Designing a minibinder for a PepSY domain-containing protein

The target is a PepSY domain-containing protein from Pseudomonadota, possibly just one domain of it.

Target sequence: MKHLALILALLASPAWADRADHDRARRALEAGEILPLSEILQAAEAARPGRVIELELERDDGRWIYELELVARDGQLYEMEIDAATGTVLEIEREGDD

Starting minibinder, 87 residues: SKYTLLDEYKIKVKEEGDEYYMYGAKLKTKDGIVYLEAFPVEFDDKKAKLKFRFVDKKGNFLDSFYKDAKTKDIEEEFKKVLNELLQ

The two are predicted to dock like this:
């Protein structure tokens, strides 16, 4: 009974993306173009165990990037960037390091 | 309570000069970890319809529901729902 949820493919033309608003992230999430938060948090935990204290989702140059700040088990702060579509960790940087 | 709160998240969404928030919680149940996620699916400067969904550790959809709120009260509504689950 829940097969065909693909009607969204018939959206209006992107020629004039007259939507310069906050709907893009929500639409991407609902369409499966952005992974659920749970998968992003799993990717972060796998790369650096810790507690996430800050999360941002930013569209940059046509891509969705999660930026995370976390406290690792040793008490150090790390910043991490994750590709929101794939869960790929793009960058990990300890606070105060280059 | 069926749920224990392990963590809470407030996600700032930045999109070409626009800024808003989504919300999440990591919950422990007897069957493992579940996540509650909430985001506005329809809103203007006064009113919002929030979608809440439960997702398992692997990102699989479990359940969802909606709540209406005043746009200024979205975070408060998320916390209210979360507290009700923790009762």
């Amino acid at each position: 009974m829940k097969h065909l949820a693909l009607i969204l493919a018939l959206l209006a033309s992107p020629a004039w993306a007259d939507r310069a608003d906050h709907d893009r992230a929500r639409r991407a999430l609902e369409a499966g173009e952005i992974l659920p938060l749970s998968e992003i948090l799993q990717a972060a935990e796998a790369a650096r165990p810790g507690r996430v204290i800050e999360l941002e989702l930013e569209r940059d140059d046509g891509r969705w990037i999660y930026e995370l700040e976390l406290v690792a088990r040793d008490g150090q702060l790390y910043e991490m960037e994750i590709d929101a579509a794939t869960g790929t960790v793009l960058e990990i940087e300890r606070e105060g390091d280059d | 309570s069926k749920y224990t709160l392990l963590d809470e998240y407030k996600i700032k969404v930045k999109e070409e000069g626009d800024e808003y928030y989504m919300y999440g919680a990591k919950l422990k149940t007897k069957d493992g970890i579940v996540y509650l996620e909430a985001f506005p699916v329809e809103f203007d400067d006064k009113k919002a319809k929030l979608k809440f969904r439960f997702v398992d550790k692997k990102g699989n959809f479990l359940d969802s529901f909606y709540k209406d709120a005043k746009t200024k009260d979205i975070e408060e509504e998320f916390k209210k729902v979360l507290n009700e689950l923790l009762q």

The site combines a target strand, L55 to R59, which pairs with the binder's first strand, and neighbouring helices carrying R24, R26, L37 and L41. All structures here are computer models, and the binding effects are predicted from them, not measured. Each variant is compared with the baseline, the best design so far.

1. Binder V13 rests against target L57, and binder loop residue E16 forms a salt bridge with target R24. Would the binder bind better or worse after V13L+E16L? Result: Neither, predicted binding is similar. L13 keeps its partner, while L16 meets target D21, H22 and A25, perhaps offsetting the lost bridge. Neither replacement is kept.

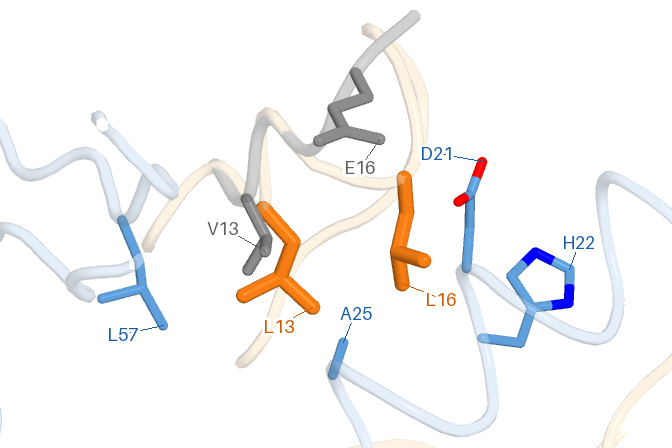
V13L+E16L near target D21, H22, A25 and L57, with old side chains overlaid in gray, new ones orange and target residues blue. Throughout, dashed lines are the polar contacts of just the one model drawn; some don't hold up in repeat predictions, and the text doesn't count them.

2. Binder E15, on the first strand, pairs with target R24 and touches W64. Is E15L likely to gain or lose affinity? Result: A large loss is predicted. The variant cannot be placed reliably on the target, which suggests that leucine is a poor substitute for the charge pair.

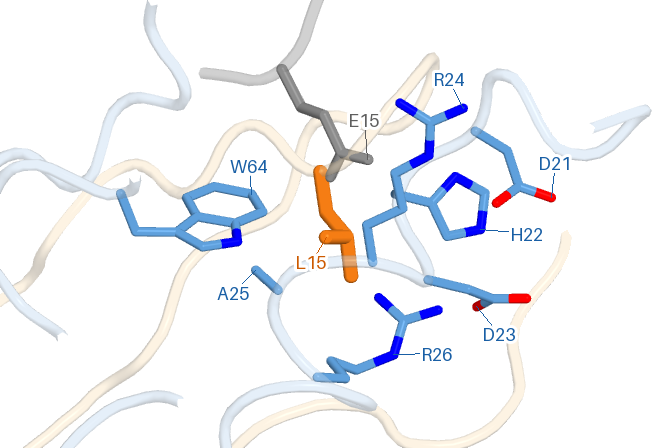
E15L superimposed on the earlier pose, near target R24, A25 and W64.

3. Besides E15's bridge to target R24, the baseline has third-strand F43 against target H22 and R26. Is E15R+F43Q bad news for binding? Result: Yes, predicted binding weakens. R15 bridges to target E30 instead, and Q43 finds no lasting partner. Either the reversed charge or the missing ring could be responsible.

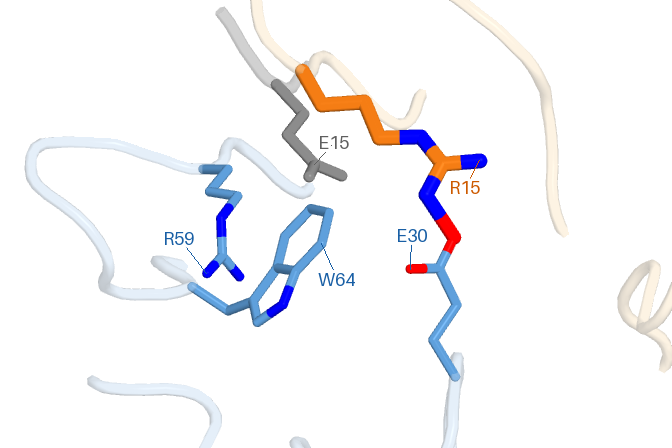
E15R near target E30, R59 and W64, with the old binder overlaid.

4. Binder E37, on the third strand, lies against target L37 and hydrogen-bonds to its backbone. Would binding be better or worse after E37N? Result: Far worse, the prediction says. No dependable bound arrangement emerges. The shorter, neutral asparagine probably cannot maintain that hydrogen bond.

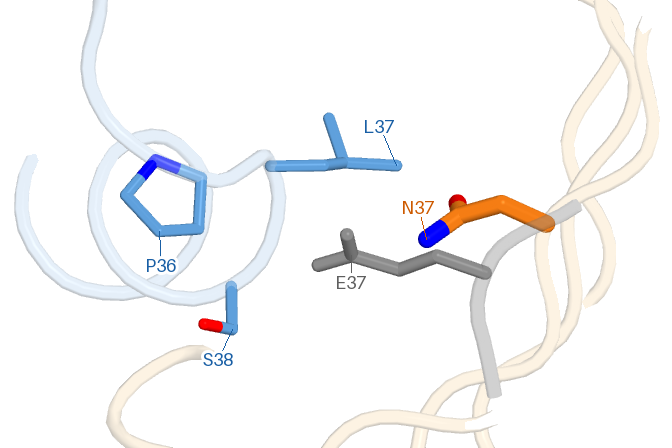
E37N beside target P36, L37 and S38.

5. Binder D18, on the second strand, hydrogen-bonds to target H22, as binder E37 does to the target backbone. Is D18H+E37Q likely to gain or lose affinity? Result: It is expected to lose affinity. H18 still touches target H22 and Q37 only grazes target L29 and L37. Both hydrogen bonds disappear, and either loss may matter.

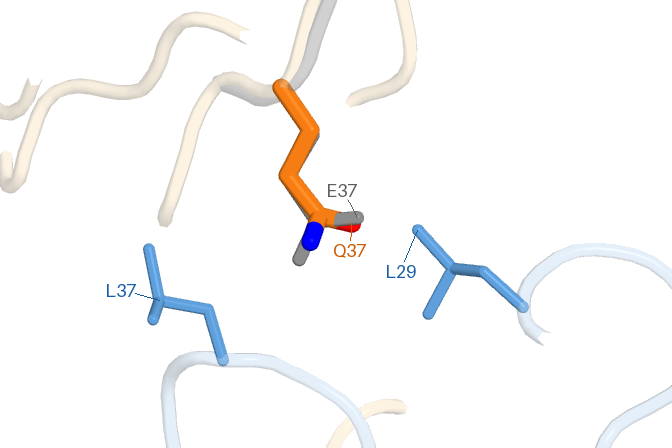
E37Q near target L29 and L37, with the old binder overlaid.

6. Binder V13 sits in the paired strand against target L57. Is V13L alone bad news? Result: No, it is predicted to be neither good nor bad. Leucine makes the same nonpolar contact, so its extra carbon seems to add little. The starting design remains the baseline.

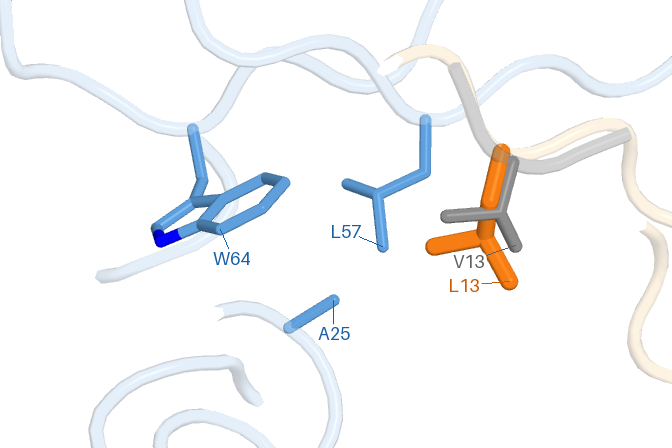
V13L among target A25, L57 and W64.

7. Binder Y9, on the first strand, covers target L37, L41 and L55. Would the binder do better or worse with Y9W? Result: Better, by prediction. W9 covers the same leucines and adds a hydrogen bond to the backbone of target V52. Its indole probably suits the patch by combining a broad nonpolar face with an NH donor. Y9W joins the baseline.

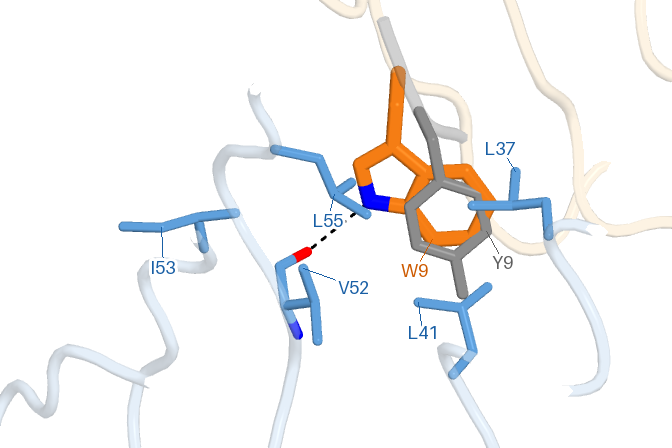
Y9W among target L37, L41, V52 and L55.

8. Binder I11, on the first strand, contacts target L37, L55 and E56, while binder F43 touches target H22. Is I11L+F43E likely to gain or lose affinity? Result: A large loss is expected. L11 trades target L37 for L57 and Y66, E43 bridges to target R26, and binder W9 loses its hydrogen bond. Disturbed packing may outweigh the new bridge, but the replacements cannot be judged separately.

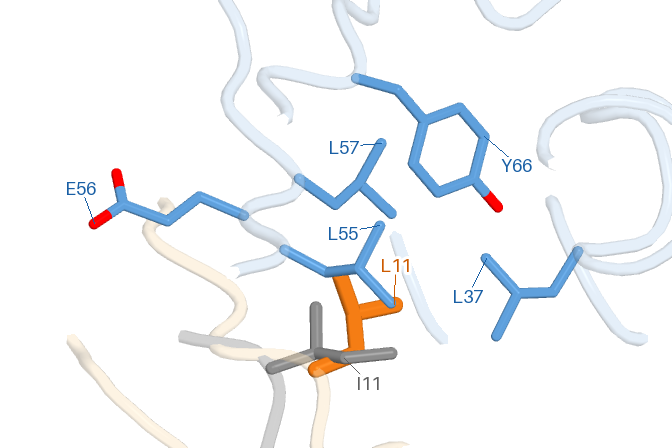
I11L among target L37, L55, L57 and Y66.

9. Binder K12 lies along target E56, and second-strand Y20 hydrogen-bonds to the backbone of target H22. Is K12L+Y20F bad news for binding? Result: No, the prediction is good news. L12 preserves the lysine's contacts, including backbone pairing with target L57, while F20 settles against target A25 and R26. Dropping the hydroxyl may let the ring fit more closely, though either replacement could supply the gain. Both enter the baseline.

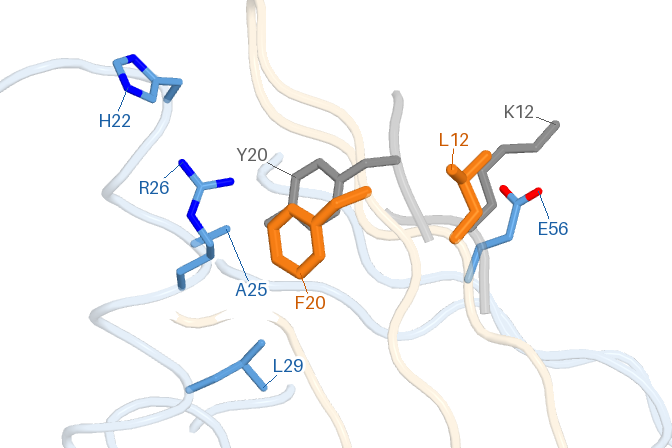
K12L+Y20F near target H22, A25, R26 and E56.

10. Binder I11 still spans target L37, L55 and E56. Would binding be better or worse after I11M? Result: Much worse, as modelled. M11 contacts target L37 and V52, while binder W9 loses target L37, L55 and its bond to V52. The longer methionine may intrude on the tryptophan's space.

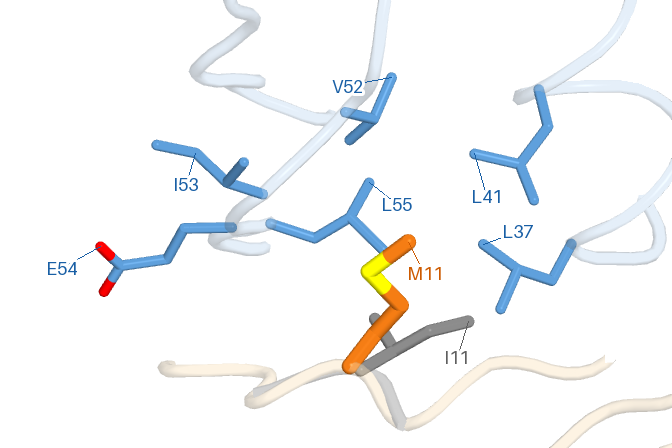
I11M near target L37, V52 and L55, with the old binder overlaid.

11. Binder W9 covers the target's leucine patch and bonds to its V52 backbone. Is W9H likely to gain or lose affinity? Result: Predicted affinity falls sharply. H9 touches the same residues without the hydrogen bond, and binder I11 loses target L37. A small, polar ring probably covers these leucines poorly.

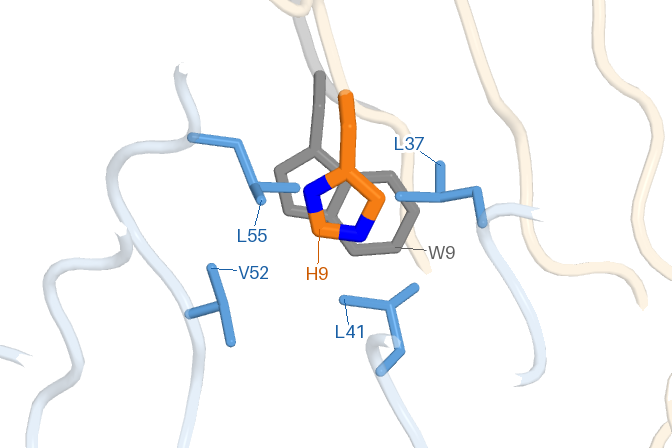
W9H among target L37, L41, V52 and L55.

12. In this baseline, binder loop residue E16 has no persistent target contact. Is E16Q bad news? Result: Yes, binding is computed to be weaker. Q16 has no persistent partner either, so the contacts do not explain the decline.

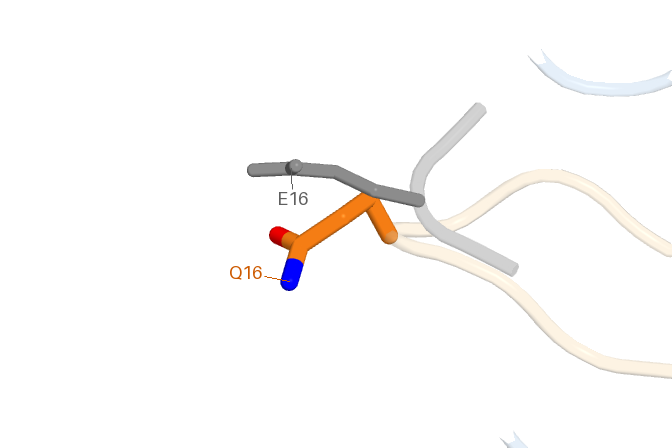
E16Q, with no target residue close enough to draw.

13. Binder V13 leans on target L57. Would the binder bind better or worse after V13I? Result: Worse, according to the prediction. I13 meets target L55 instead, and binder W9 loses its hydrogen bond and much of its packing. Since leucine was tolerated earlier, isoleucine's shape is a likelier cause than its size.

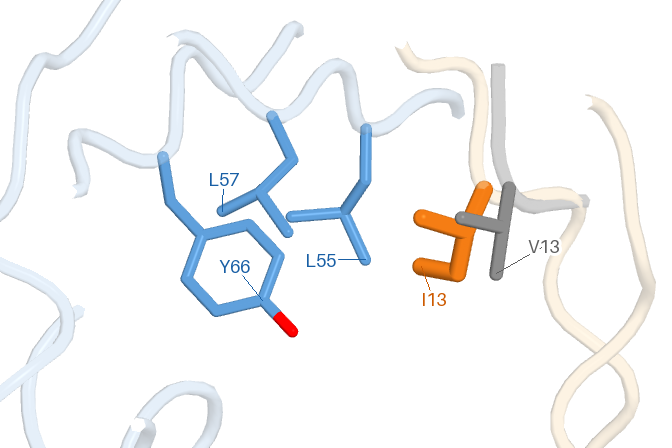
V13I near target L55, L57 and Y66, with the old binder overlaid.

14. Binder D56, in a loop, hydrogen-bonds through its backbone to target S38. Is D56N likely to gain or lose affinity? Result: Likely neither; predicted affinity holds. N56 makes the same bond, suggesting that the charge is dispensable. The baseline keeps aspartate.

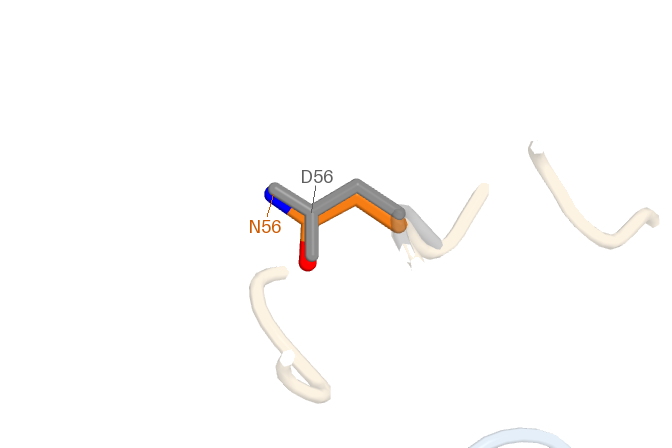
D56N, with no target residue within drawing distance.

15. Binder V13 offers target L57 a small, branched side chain. Is V13A bad news for binding? Result: Yes, weaker binding is expected. A13 still reaches that leucine, but a lone methyl group presumably buries less of it.

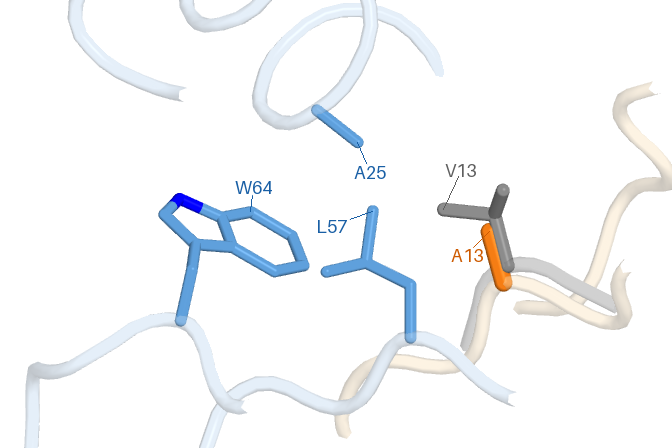
V13A among target A25, L57 and W64.

16. Binder E15 now bridges to target R24 and R59, touches W64 and hydrogen-bonds to the A25 backbone. Would binding be better or worse after E15D? Result: Better, as modelled. D15 retains the bridge to target R24 and rests against R59 and W64, while binder E16 regains its own bridge to R24. The shorter acid may let both neighbours engage that arginine. E15D joins the baseline.

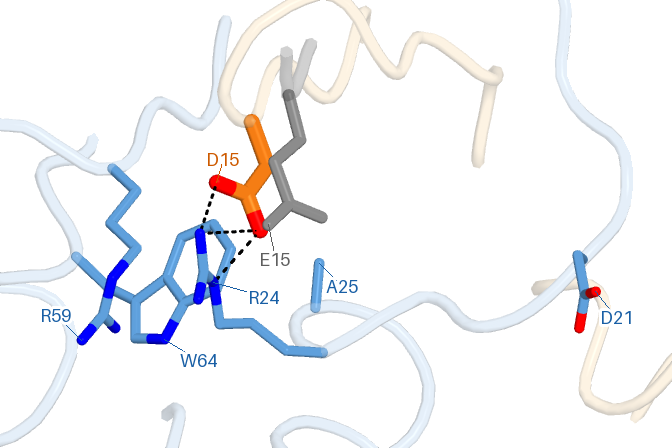
E15D near target R24, A25, R59 and W64.

17. The backbone of binder D56 still bonds to target S38. Is D56L likely to gain or lose affinity? Result: It is predicted to lose a great deal. L56 keeps no stable contact with the target. Aspartate and asparagine both support turn shapes that leucine adopts less readily, which may explain why a side-chain replacement breaks a backbone bond.

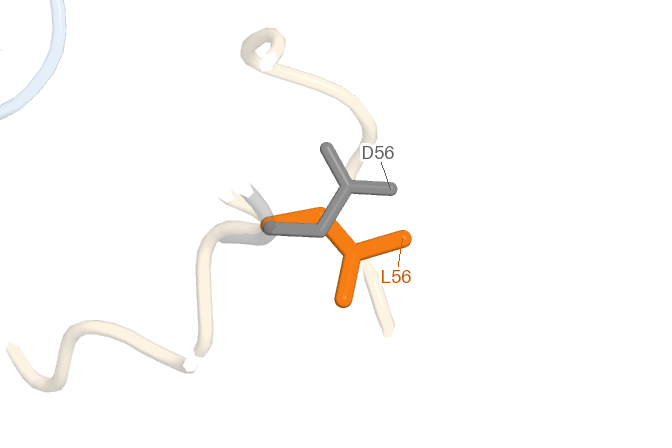
D56L with the old binder overlaid and no target residue near enough to draw.

18. Binder I11 packs beside W9, against target L37, L55 and E56. Is I11S bad news? Result: Yes, predicted binding declines. S11 retains only target L55, binder W9 loses its hydrogen bond, and binder D7 loses its salt bridge to target R51. Serine is probably too small and polar to steady this stretch.

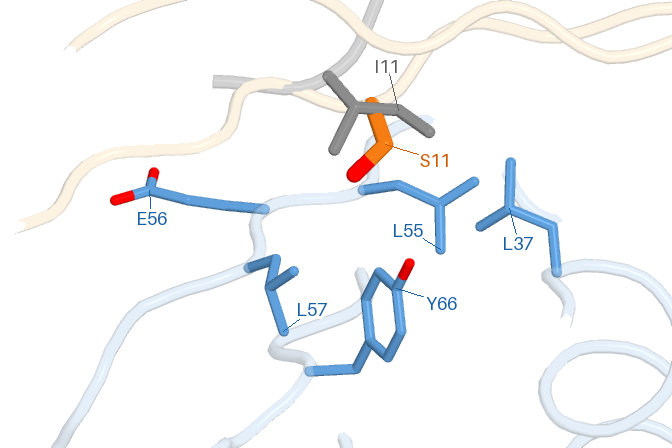
I11S among target L37, L55, E56 and L57.

19. Binder K14 bridges to target E56 and E58, while second-strand G24 only brushes target L37. Would the binder bind better or worse after K14F+G24I? Result: Far worse, by prediction. F14 keeps the backbone pairing but forfeits the salt bridges. I24 presses against target L37, and binder E37 loses its packing there. Lost charge, crowding or both could be the cause.

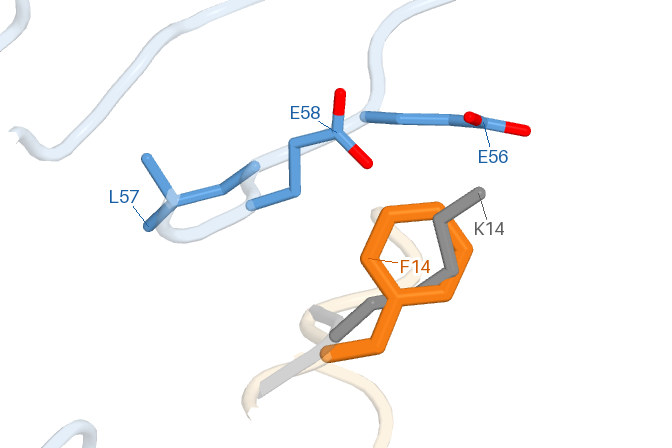
K14F beside target E56, L57 and E58.

The best design carries Y9W+K12L+E15D+Y20F and is predicted to bind far better than the start, with a confidently modelled interface.

Final sequence: SKYTLLDEWKILVKDEGDEFYMYGAKLKTKDGIVYLEAFPVEFDDKKAKLKFRFVDKKGNFLDSFYKDAKTKDIEEEFKKVLNELLQ

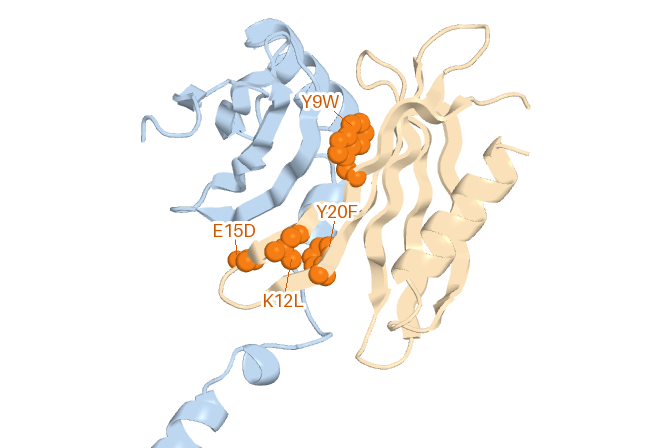
The final complex, with the target pale blue, the binder pale orange and side chains that differ from the start as orange spheres.

The predictions favor a binder strand that pairs with target L57 and R59 while covering the nearby leucines. Along it, they prefer tryptophan at binder position 9, isoleucine at 11, and valine or leucine at 13. Charges should complement the target: an acid at 15, preferably aspartate, and glutamate at 16 face target R24, while lysine at 14 probably suits target E56 and E58. Leucine at 12 and phenylalanine at 20 are favored as a pair. Elsewhere on the binder, glutamate at 37 reaches the target backbone, and aspartate or asparagine at 56 preserves the bond to target S38.

The predictions argue against removing the acids at binder positions 15, 16 and 37, shrinking the side chains at 9, 11 or 13, and placing leucine at 56. They also disfavor methionine at 11 and isoleucine at 13, seemingly mild replacements that loosen W9's modelled hold on the target's leucine patch.